# Designing an antibody Fv against ribosomal protein uS17

The target is the bacterial small ribosomal subunit protein uS17.

Target sequence (residues named without a prefix): MATKAEVTGVVVSSKMEKSVVVAVQRQVRHPLYGKIQRRTSRFVAHNTVDDIKVGDRVSLAETRPLSRRKRWVVTRVIERAK

Starting Fv (heavy chain H: and light chain L:, each numbered sequentially): VH: QVQLQESGPGLVKPSETLSLTCTVSGGSIIGRYISAGWIRQPPGKGLEWIGSIYDAENADYNPSLKSRVTISVDTSKNQFSLKMNSMTAADTAVYYCARESEYIDADGIVLPSVIFAYWGQGTLVTVSS VL: QSALTQPPSVSGAPGQRVAISCTGSSANIGGGNDVHWYQQLPRTAPKLLIYGNDQRPSGVPDRFSGSQSGTSASLVITGLQPEDEADYFCQSVDLDLDADVFGTGTKVTVL

Folding the sequences together gives this model.
Amino acid sequence: MATKAEVTGVVVSSKMEKSVVVAVQRQVRHPLYGKIQRRTSRFVAHNTVDDIKVGDRVSLAETRPLSRRKRWVVTRVIERAK
Amino acid sequence: QVQLQESGPGLVKPSETLSLTCTVSGGSIIGRYISAGWIRQPPGKGLEWIGSIYDAENADYNPSLKSRVTISVDTSKNQFSLKMNSMTAADTAVYYCARESEYIDADGIVLPSVIFAYWGQGTLVTVSS
Amino acid sequence: QSALTQPPSVSGAPGQRVAISCTGSSANIGGGNDVHWYQQLPRTAPKLLIYGNDQRPSGVPDRFSGSQSGTSASLVITGLQPEDEADYFCQSVDLDLDADVFGTGTKVTVL
């Protein structure tokens, strides 16, 4: 079964033309202590949503490469920044 | 194991075009998590990324070189190439081909970072009359 | 362009600890882009040493470690050995340039 990865995160940069940088928090189990540890990775995503801004919470889906680094697309804004 | 080998002329005259080929064995050149590129190093100096090809028709280039660089791939020969126009003495360098990889975290998510995981041995290109 | 600055050289005696800084900006390391490190032994191609700020590929000794904070990253070599004498380069992506950028390079000398 082929599944496309979807992730959610917070926009941390919208300075690039038609792209946003989204901070995605991921959880990794610590091998020694057994605790869940949070790790934040930054994803570059193609953006076609108008008025997207830093702080918006968005959903990303994996897509065909649009450039060597841009392999995600914003699918929707989940929650606008206050 | 993935191995890369550069080939092409070691001497190019000013204003002429450099043409290099990289032959890859033991793996693919491009794919969902795989791309390939060129990096150069002037003698005694640092590394400069030239460009990378990430599918059969599309490449990204260093903006300072973009106007005179073309990278292409021939998947049937498992080769990719560099063409650089209008060579000058400042372009004298060791040229490396490299196969890039993204890395995948423990949860299977492809991280949005490109690493130069495999390198060729490099080929010196001298631009001289 | 050298968007990532490294000291030109560092040195240490065998067994000592040396650290190599890689200083960037908000456009690259400070934007959350990962830092990778390469070791270049004399007259050889660079070899991947550290990826994703702090991950070691198979075959890299645990005396090499990396870290990232703010707009900077660091490579630390503990238990310095003669074979560690090489040039070391950091690398990241610069989002303003839309380009891979390498650091200026650091020569490690083992005394």

Every structure and outcome here is a computed prediction, plausible but untested by experiment.

## Mutant 1

What happens if we change H:leucine 111 to glutamate?

Prediction: Binding is about as likely as before, by the model. With either side chain at this CDR-H3 position, the Fv cannot be placed reliably on the target. The starting design remains the current lead.

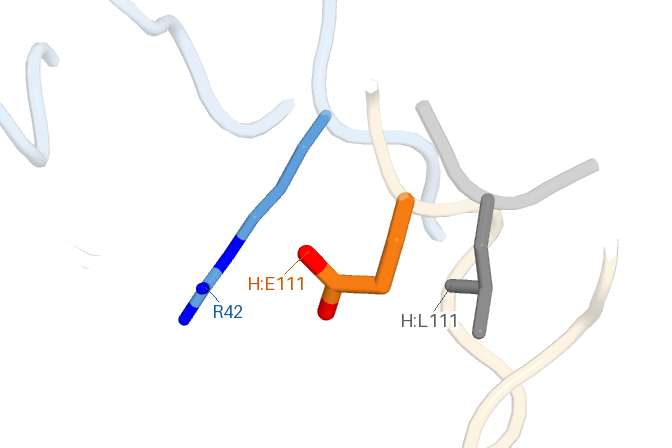
H:leucine 111 to glutamate near target Arg42, with the old binder overlaid on the new pose (old side chain gray, new orange, target blue). Here and below, any dashes link polar atoms that lie close in one sampled model; the text follows the consensus of the predictions, so the two can differ.

## Mutant 2

What about H:glutamate 102 to serine, in the same loop?

Prediction: The mutation is expected to improve binding, and we keep it. A well-defined pose emerges, with H:Ser102 hydrogen bonding to target Arg71. A neutral hydroxyl may suit this spot better than a carboxylate, despite the positive charge nearby.

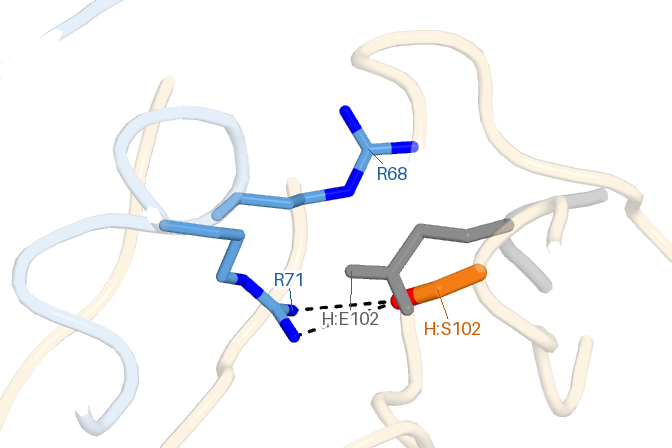
H:glutamate 102 to serine, with target Arg68 and Arg71.

## Mutant 3

How does H:serine 52 to tyrosine fare alongside L:glycine 32 to proline?

Prediction: This mutant is far less likely to bind, by the model, and is dropped. In the current lead, H:Ser52 hydrogen bonds to target Arg68, and the L:Gly32 backbone to target Ser41. Now the whole pose becomes uncertain. Tyrosine may crowd the arginine, or proline may distort CDR-L1.

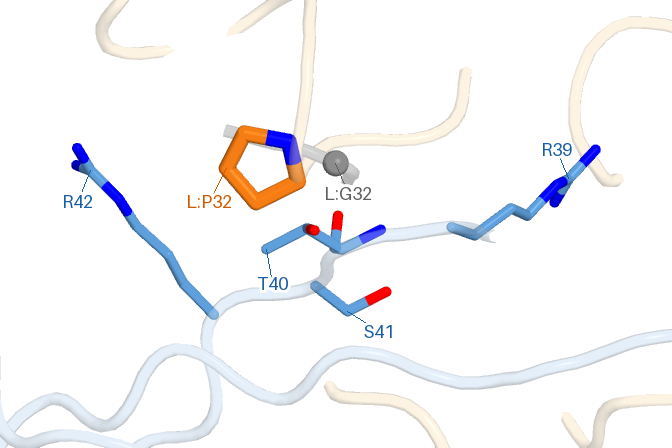
L:glycine 32 to proline, with target Arg39 through Arg42.

## Mutant 4

Suppose we change H:tyrosine 54 to phenylalanine and L:glycine 31 to tryptophan?

Prediction: The pair is superior by the score and joins the current lead. H:Phe54 gives up a hydrogen bond to the target's Leu66 backbone but still rests against Leu66, Ser67 and Arg68. L:Trp31 preserves glycine's backbone bond to target Arg42 while packing against Ala23, Thr40 and Arg42. That added surface plausibly helps, though neither mutation is tested alone.

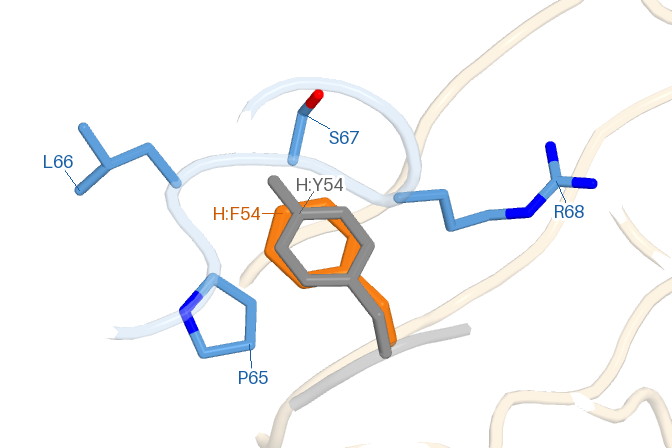
H:tyrosine 54 to phenylalanine, with target Pro65 through Arg68.

## Mutant 5

What follows from H:isoleucine 109 to leucine plus L:asparagine 33 to glutamate?

Prediction: Together they are expected to impair binding, so the current lead stands. H:Leu109 adds target Val7 and Trp72 to its contacts with Arg26 and Phe43, while L:Glu33, like asparagine, only grazes target Arg42. Elsewhere, H:Asp107 loses its salt bridge to target Arg26, and H:Pro112 its packing on target Arg69. These losses may outweigh the gains.

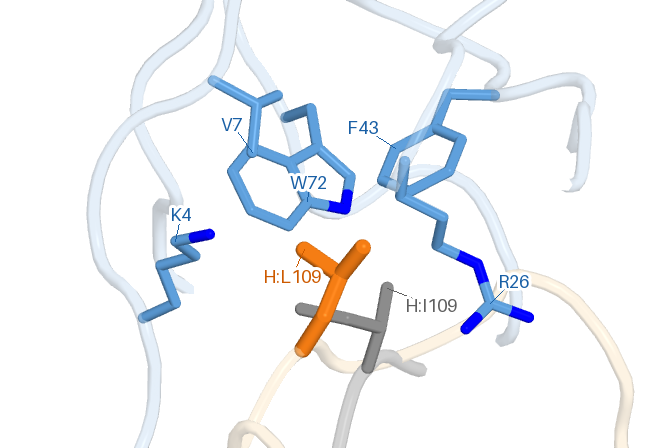
H:isoleucine 109 to leucine, with target Lys4, Val7, Arg26, Phe43 and Trp72.

## Mutant 6

What if we combine H:aspartate 60 to glutamate, H:serine 102 to tyrosine and L:proline 57 to alanine?

Prediction: The trio is inferior by the score and is set aside. H:Glu60 still bonds to the target's Arg68 backbone but leaves Ser67. H:Tyr102 keeps the bond to target Arg71, adds one to the Arg68 backbone and lies against both. Neither L:Pro57 nor L:Ala57 steadily touches the target. The contacts do not clearly explain the decline.

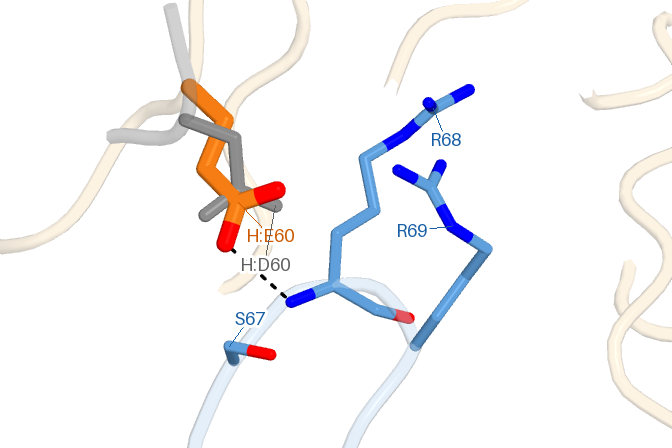
H:aspartate 60 to glutamate, with target Ser67, Arg68 and Arg69.

## Mutant 7

What does L:isoleucine 29 to tryptophan do?

Prediction: Binding becomes less likely, by the model, so isoleucine stays. Either residue merely brushes target Arg42, but L:Ser26 and L:Gly30 now lose their backbone bonds to it. The bulky ring probably disturbs CDR-L1 without gaining a partner.

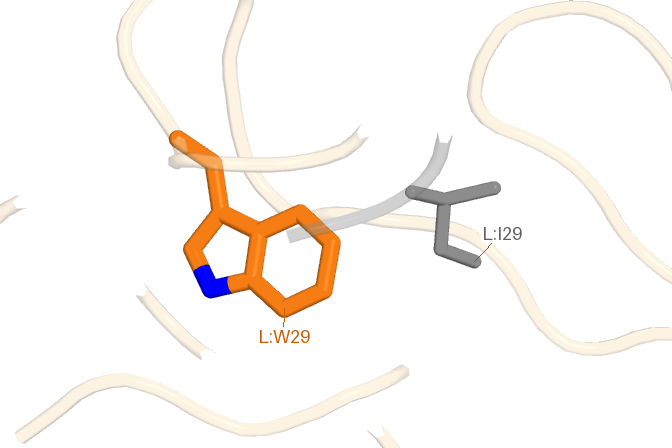
L:isoleucine 29 to tryptophan, with the old binder overlaid on the new pose.

## Mutant 8

How about L:asparagine 33 to glutamate with L:aspartate 34 to tyrosine?

Prediction: This pairing is expected to improve binding and is carried forward. L:Glu33 now forms a salt bridge with target Arg42. L:Tyr34 packs against and hydrogen bonds to target Arg39, whereas aspartate had no stable partner. The same glutamate makes no bridge in mutant 5, so its role appears to depend on the accompanying changes.

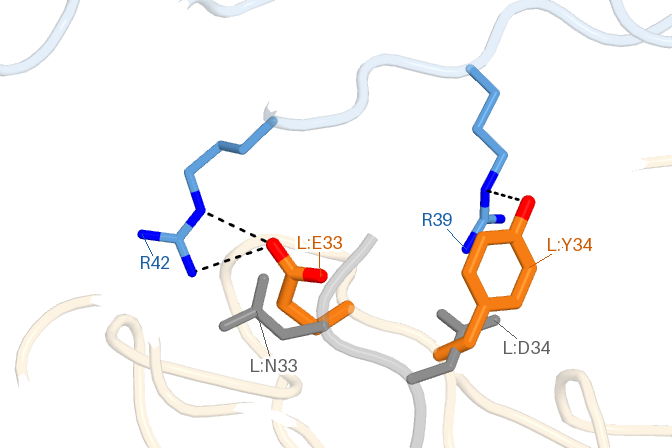
L:asparagine 33 to glutamate and L:aspartate 34 to tyrosine, with target Arg39 and Arg42.

## Mutant 9

Where does H:aspartate 107 to asparagine take us?

Prediction: The mutant is roughly level by the score, leaving the current lead unchanged. Aspartate only skims target Arg26 through Arg29. Asparagine hydrogen bonds to the target's Gln27 backbone, but an extra bond need not bring a net gain.

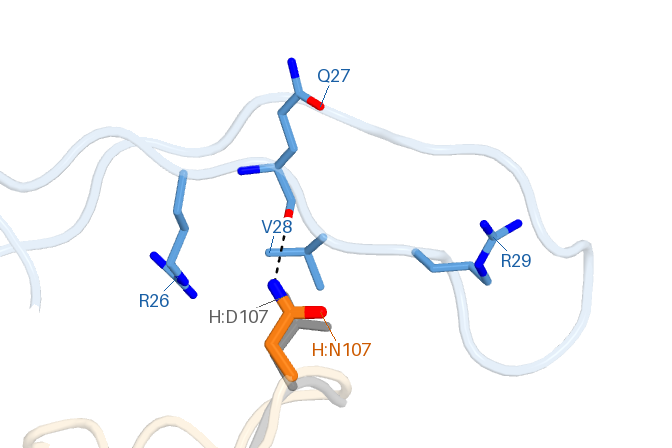
H:aspartate 107 to asparagine, with target Arg26 through Arg29.

## Mutant 10

And if H:aspartate 107 to asparagine comes with H:proline 112 to leucine?

Prediction: The combination is expected to impair binding severely, and we discard it. H:Leu112 retains proline's contacts with target Arg42 and Arg69 and adds Val44, yet backbone bonds from H:Val110 to target Trp72 and L:Ala27 to target Arg42 disappear. Since asparagine alone is neutral, the likely cause is losing proline, whose ring may hold CDR-H3 in shape.

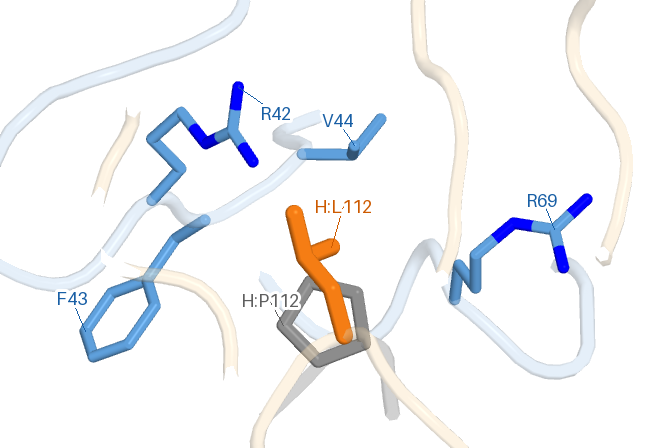
H:proline 112 to leucine, with target Arg42, Phe43, Val44 and Arg69.

## Mutant 11

What should we expect from H:leucine 111 to arginine and L:leucine 95 to isoleucine?

Prediction: By the model, this mutant is less likely to bind, so both leucines stay. H:Arg111 still contacts target Phe43 and bonds to the Arg42 backbone, but brings positive charge close to target Arg26. L:Ile95 loses leucine's packing against target Arg42 and Val44. Repulsion, lost packing or both could be responsible.

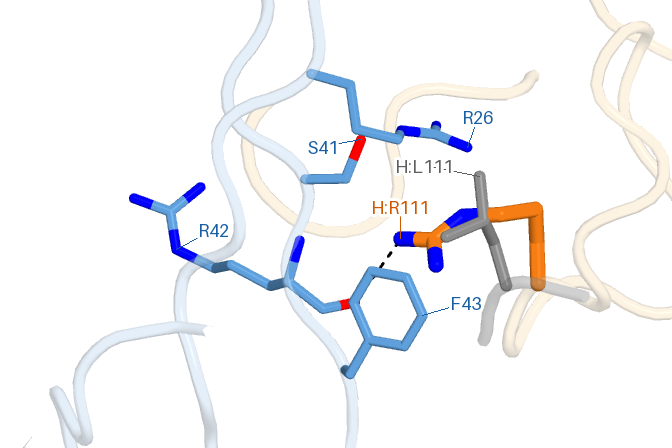
H:leucine 111 to arginine, with target Arg26, Ser41, Arg42 and Phe43.

## Mutant 12

How does H:isoleucine 109 to leucine do on its own?

Prediction: It is superior by the score and enters the current lead. Isoleucine already touches target Arg26, Phe43 and Trp72, and leucine also reaches Val7. Branching farther from the backbone seems to fit this largely hydrophobic patch better, a benefit that the paired test in mutant 5 does not reveal.

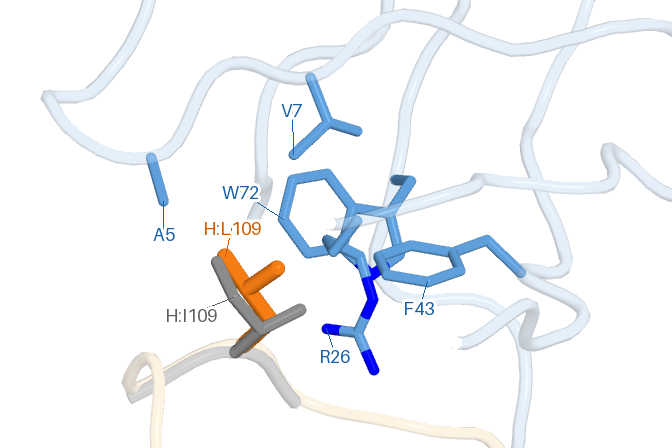
H:isoleucine 109 to leucine, with target Ala5, Val7, Arg26, Phe43 and Trp72.

## Mutant 13

What comes of H:proline 112 to glutamine with L:aspartate 98 to glutamate?

Prediction: The result is far inferior by the score, and neither mutation is kept. H:Gln112 touches target Phe43 and Val44 but loses proline's packing on Arg42 and Arg69 and its backbone bond to Arg69. L:Glu98, though still acidic, loses the salt bridge to that arginine. Either could hurt, and the result echoes mutant 10.

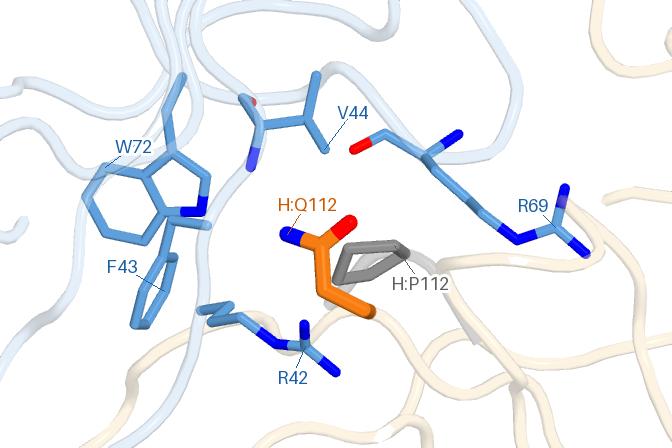
H:proline 112 to glutamine, with target Arg42, Phe43, Val44, Arg69 and Trp72.

## Mutant 14

Suppose we take H:aspartate 60 to glutamate, H:serine 102 to tyrosine and H:aspartate 107 to asparagine together?

Prediction: This mutant is more likely to bind, by the model, and becomes the current lead. H:Glu60 maintains the bond to the target's Arg68 backbone, and H:Tyr102 engages target Arg68 as well as Arg71. H:Asn107 trades a salt bridge with target Arg26 for a bond to the Gln27 backbone, while L:Tyr34 picks up Arg26. Mutant 6 differs in both its background and its third mutation, so we cannot assign the reversal to one change.

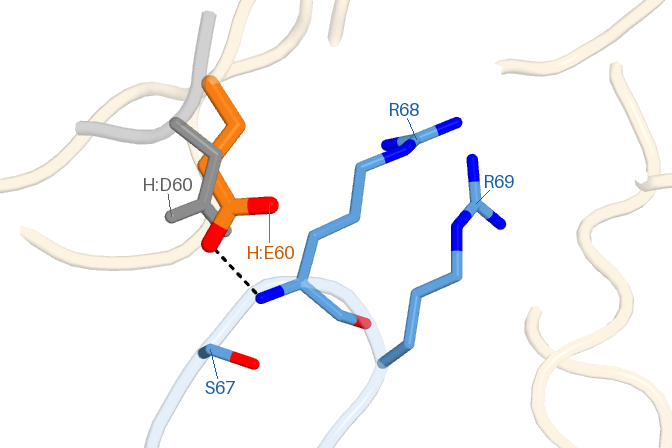
H:aspartate 60 to glutamate, with target Ser67, Arg68 and Arg69.

## Mutant 15

What happens on changing H:glutamate 60 to leucine?

Prediction: The mutation is expected to impair binding sharply, so glutamate stays. Leucine still touches target Arg68, but the hydrogen bond to its backbone is gone, as is a negative charge beside a basic loop. Packing alone appears insufficient here.

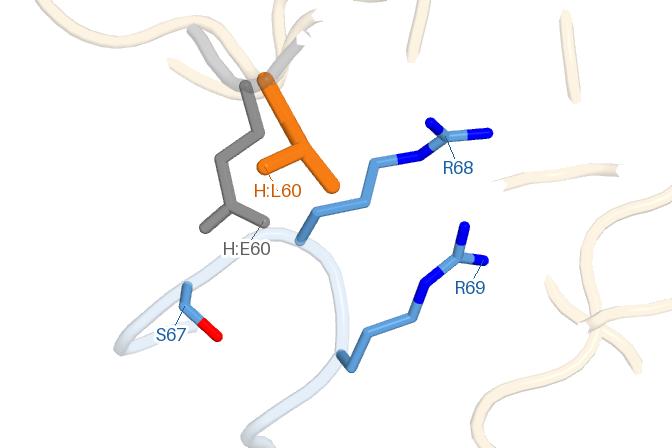
H:glutamate 60 to leucine, with target Ser67, Arg68 and Arg69.

## What does this target want from a binder?

Mutant 14 is the best design overall, far more likely to bind than the start, by the model.

Its sequence: VH: QVQLQESGPGLVKPSETLSLTCTVSGGSIIGRYISAGWIRQPPGKGLEWIGSIFDAENAEYNPSLKSRVTISVDTSKNQFSLKMNSMTAADTAVYYCARESYYIDANGLVLPSVIFAYWGQGTLVTVSS VL: QSALTQPPSVSGAPGQRVAISCTGSSANIGWGEYVHWYQQLPRTAPKLLIYGNDQRPSGVPDRFSGSQSGTSASLVITGLQPEDEADYFCQSVDLDLDADVFGTGTKVTVL

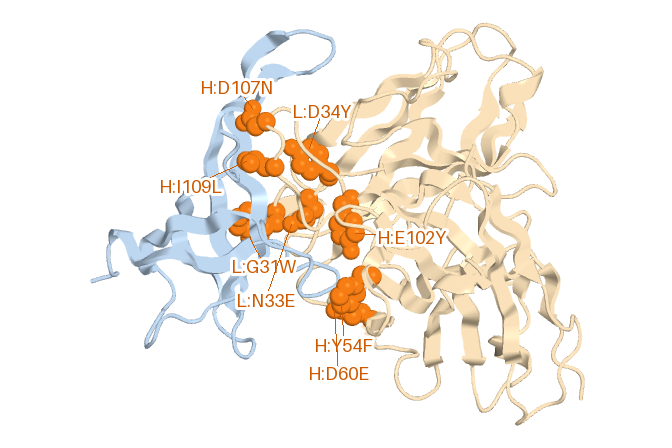
The final complex, with the target pale blue, the binder pale orange and side chains that differ from the start as orange spheres.

The predictions favor acidic and hydrogen-bonding partners for the target's arginines. Target Arg68 is surrounded by H:Ser52, H:Glu60, H:Glu100, H:Tyr102 and L:Asp100. Target Arg69 pairs with L:Asp98 and L:Asp100, Arg42 with L:Glu33, and Arg39 with L:Tyr34. Acid is not favored everywhere: at H:102, beside target Arg71, the improved designs carry a hydroxyl.

They also favor hydrophobic packing on the target's strands: H:Leu109 against Val7, Phe43 and Trp72, H:Leu111 against Phe43, L:Leu95 against Val44, and L:Trp31 across Val12, Ala23 and Thr40.

The clearest changes to avoid are putting leucine at H:60 and replacing H:Pro112, followed by tryptophan at L:29. Bulk at H:52, proline at L:32, positive charge at H:111, isoleucine at L:95 and glutamate at L:98 are suspect too, though each is tested only alongside another mutation.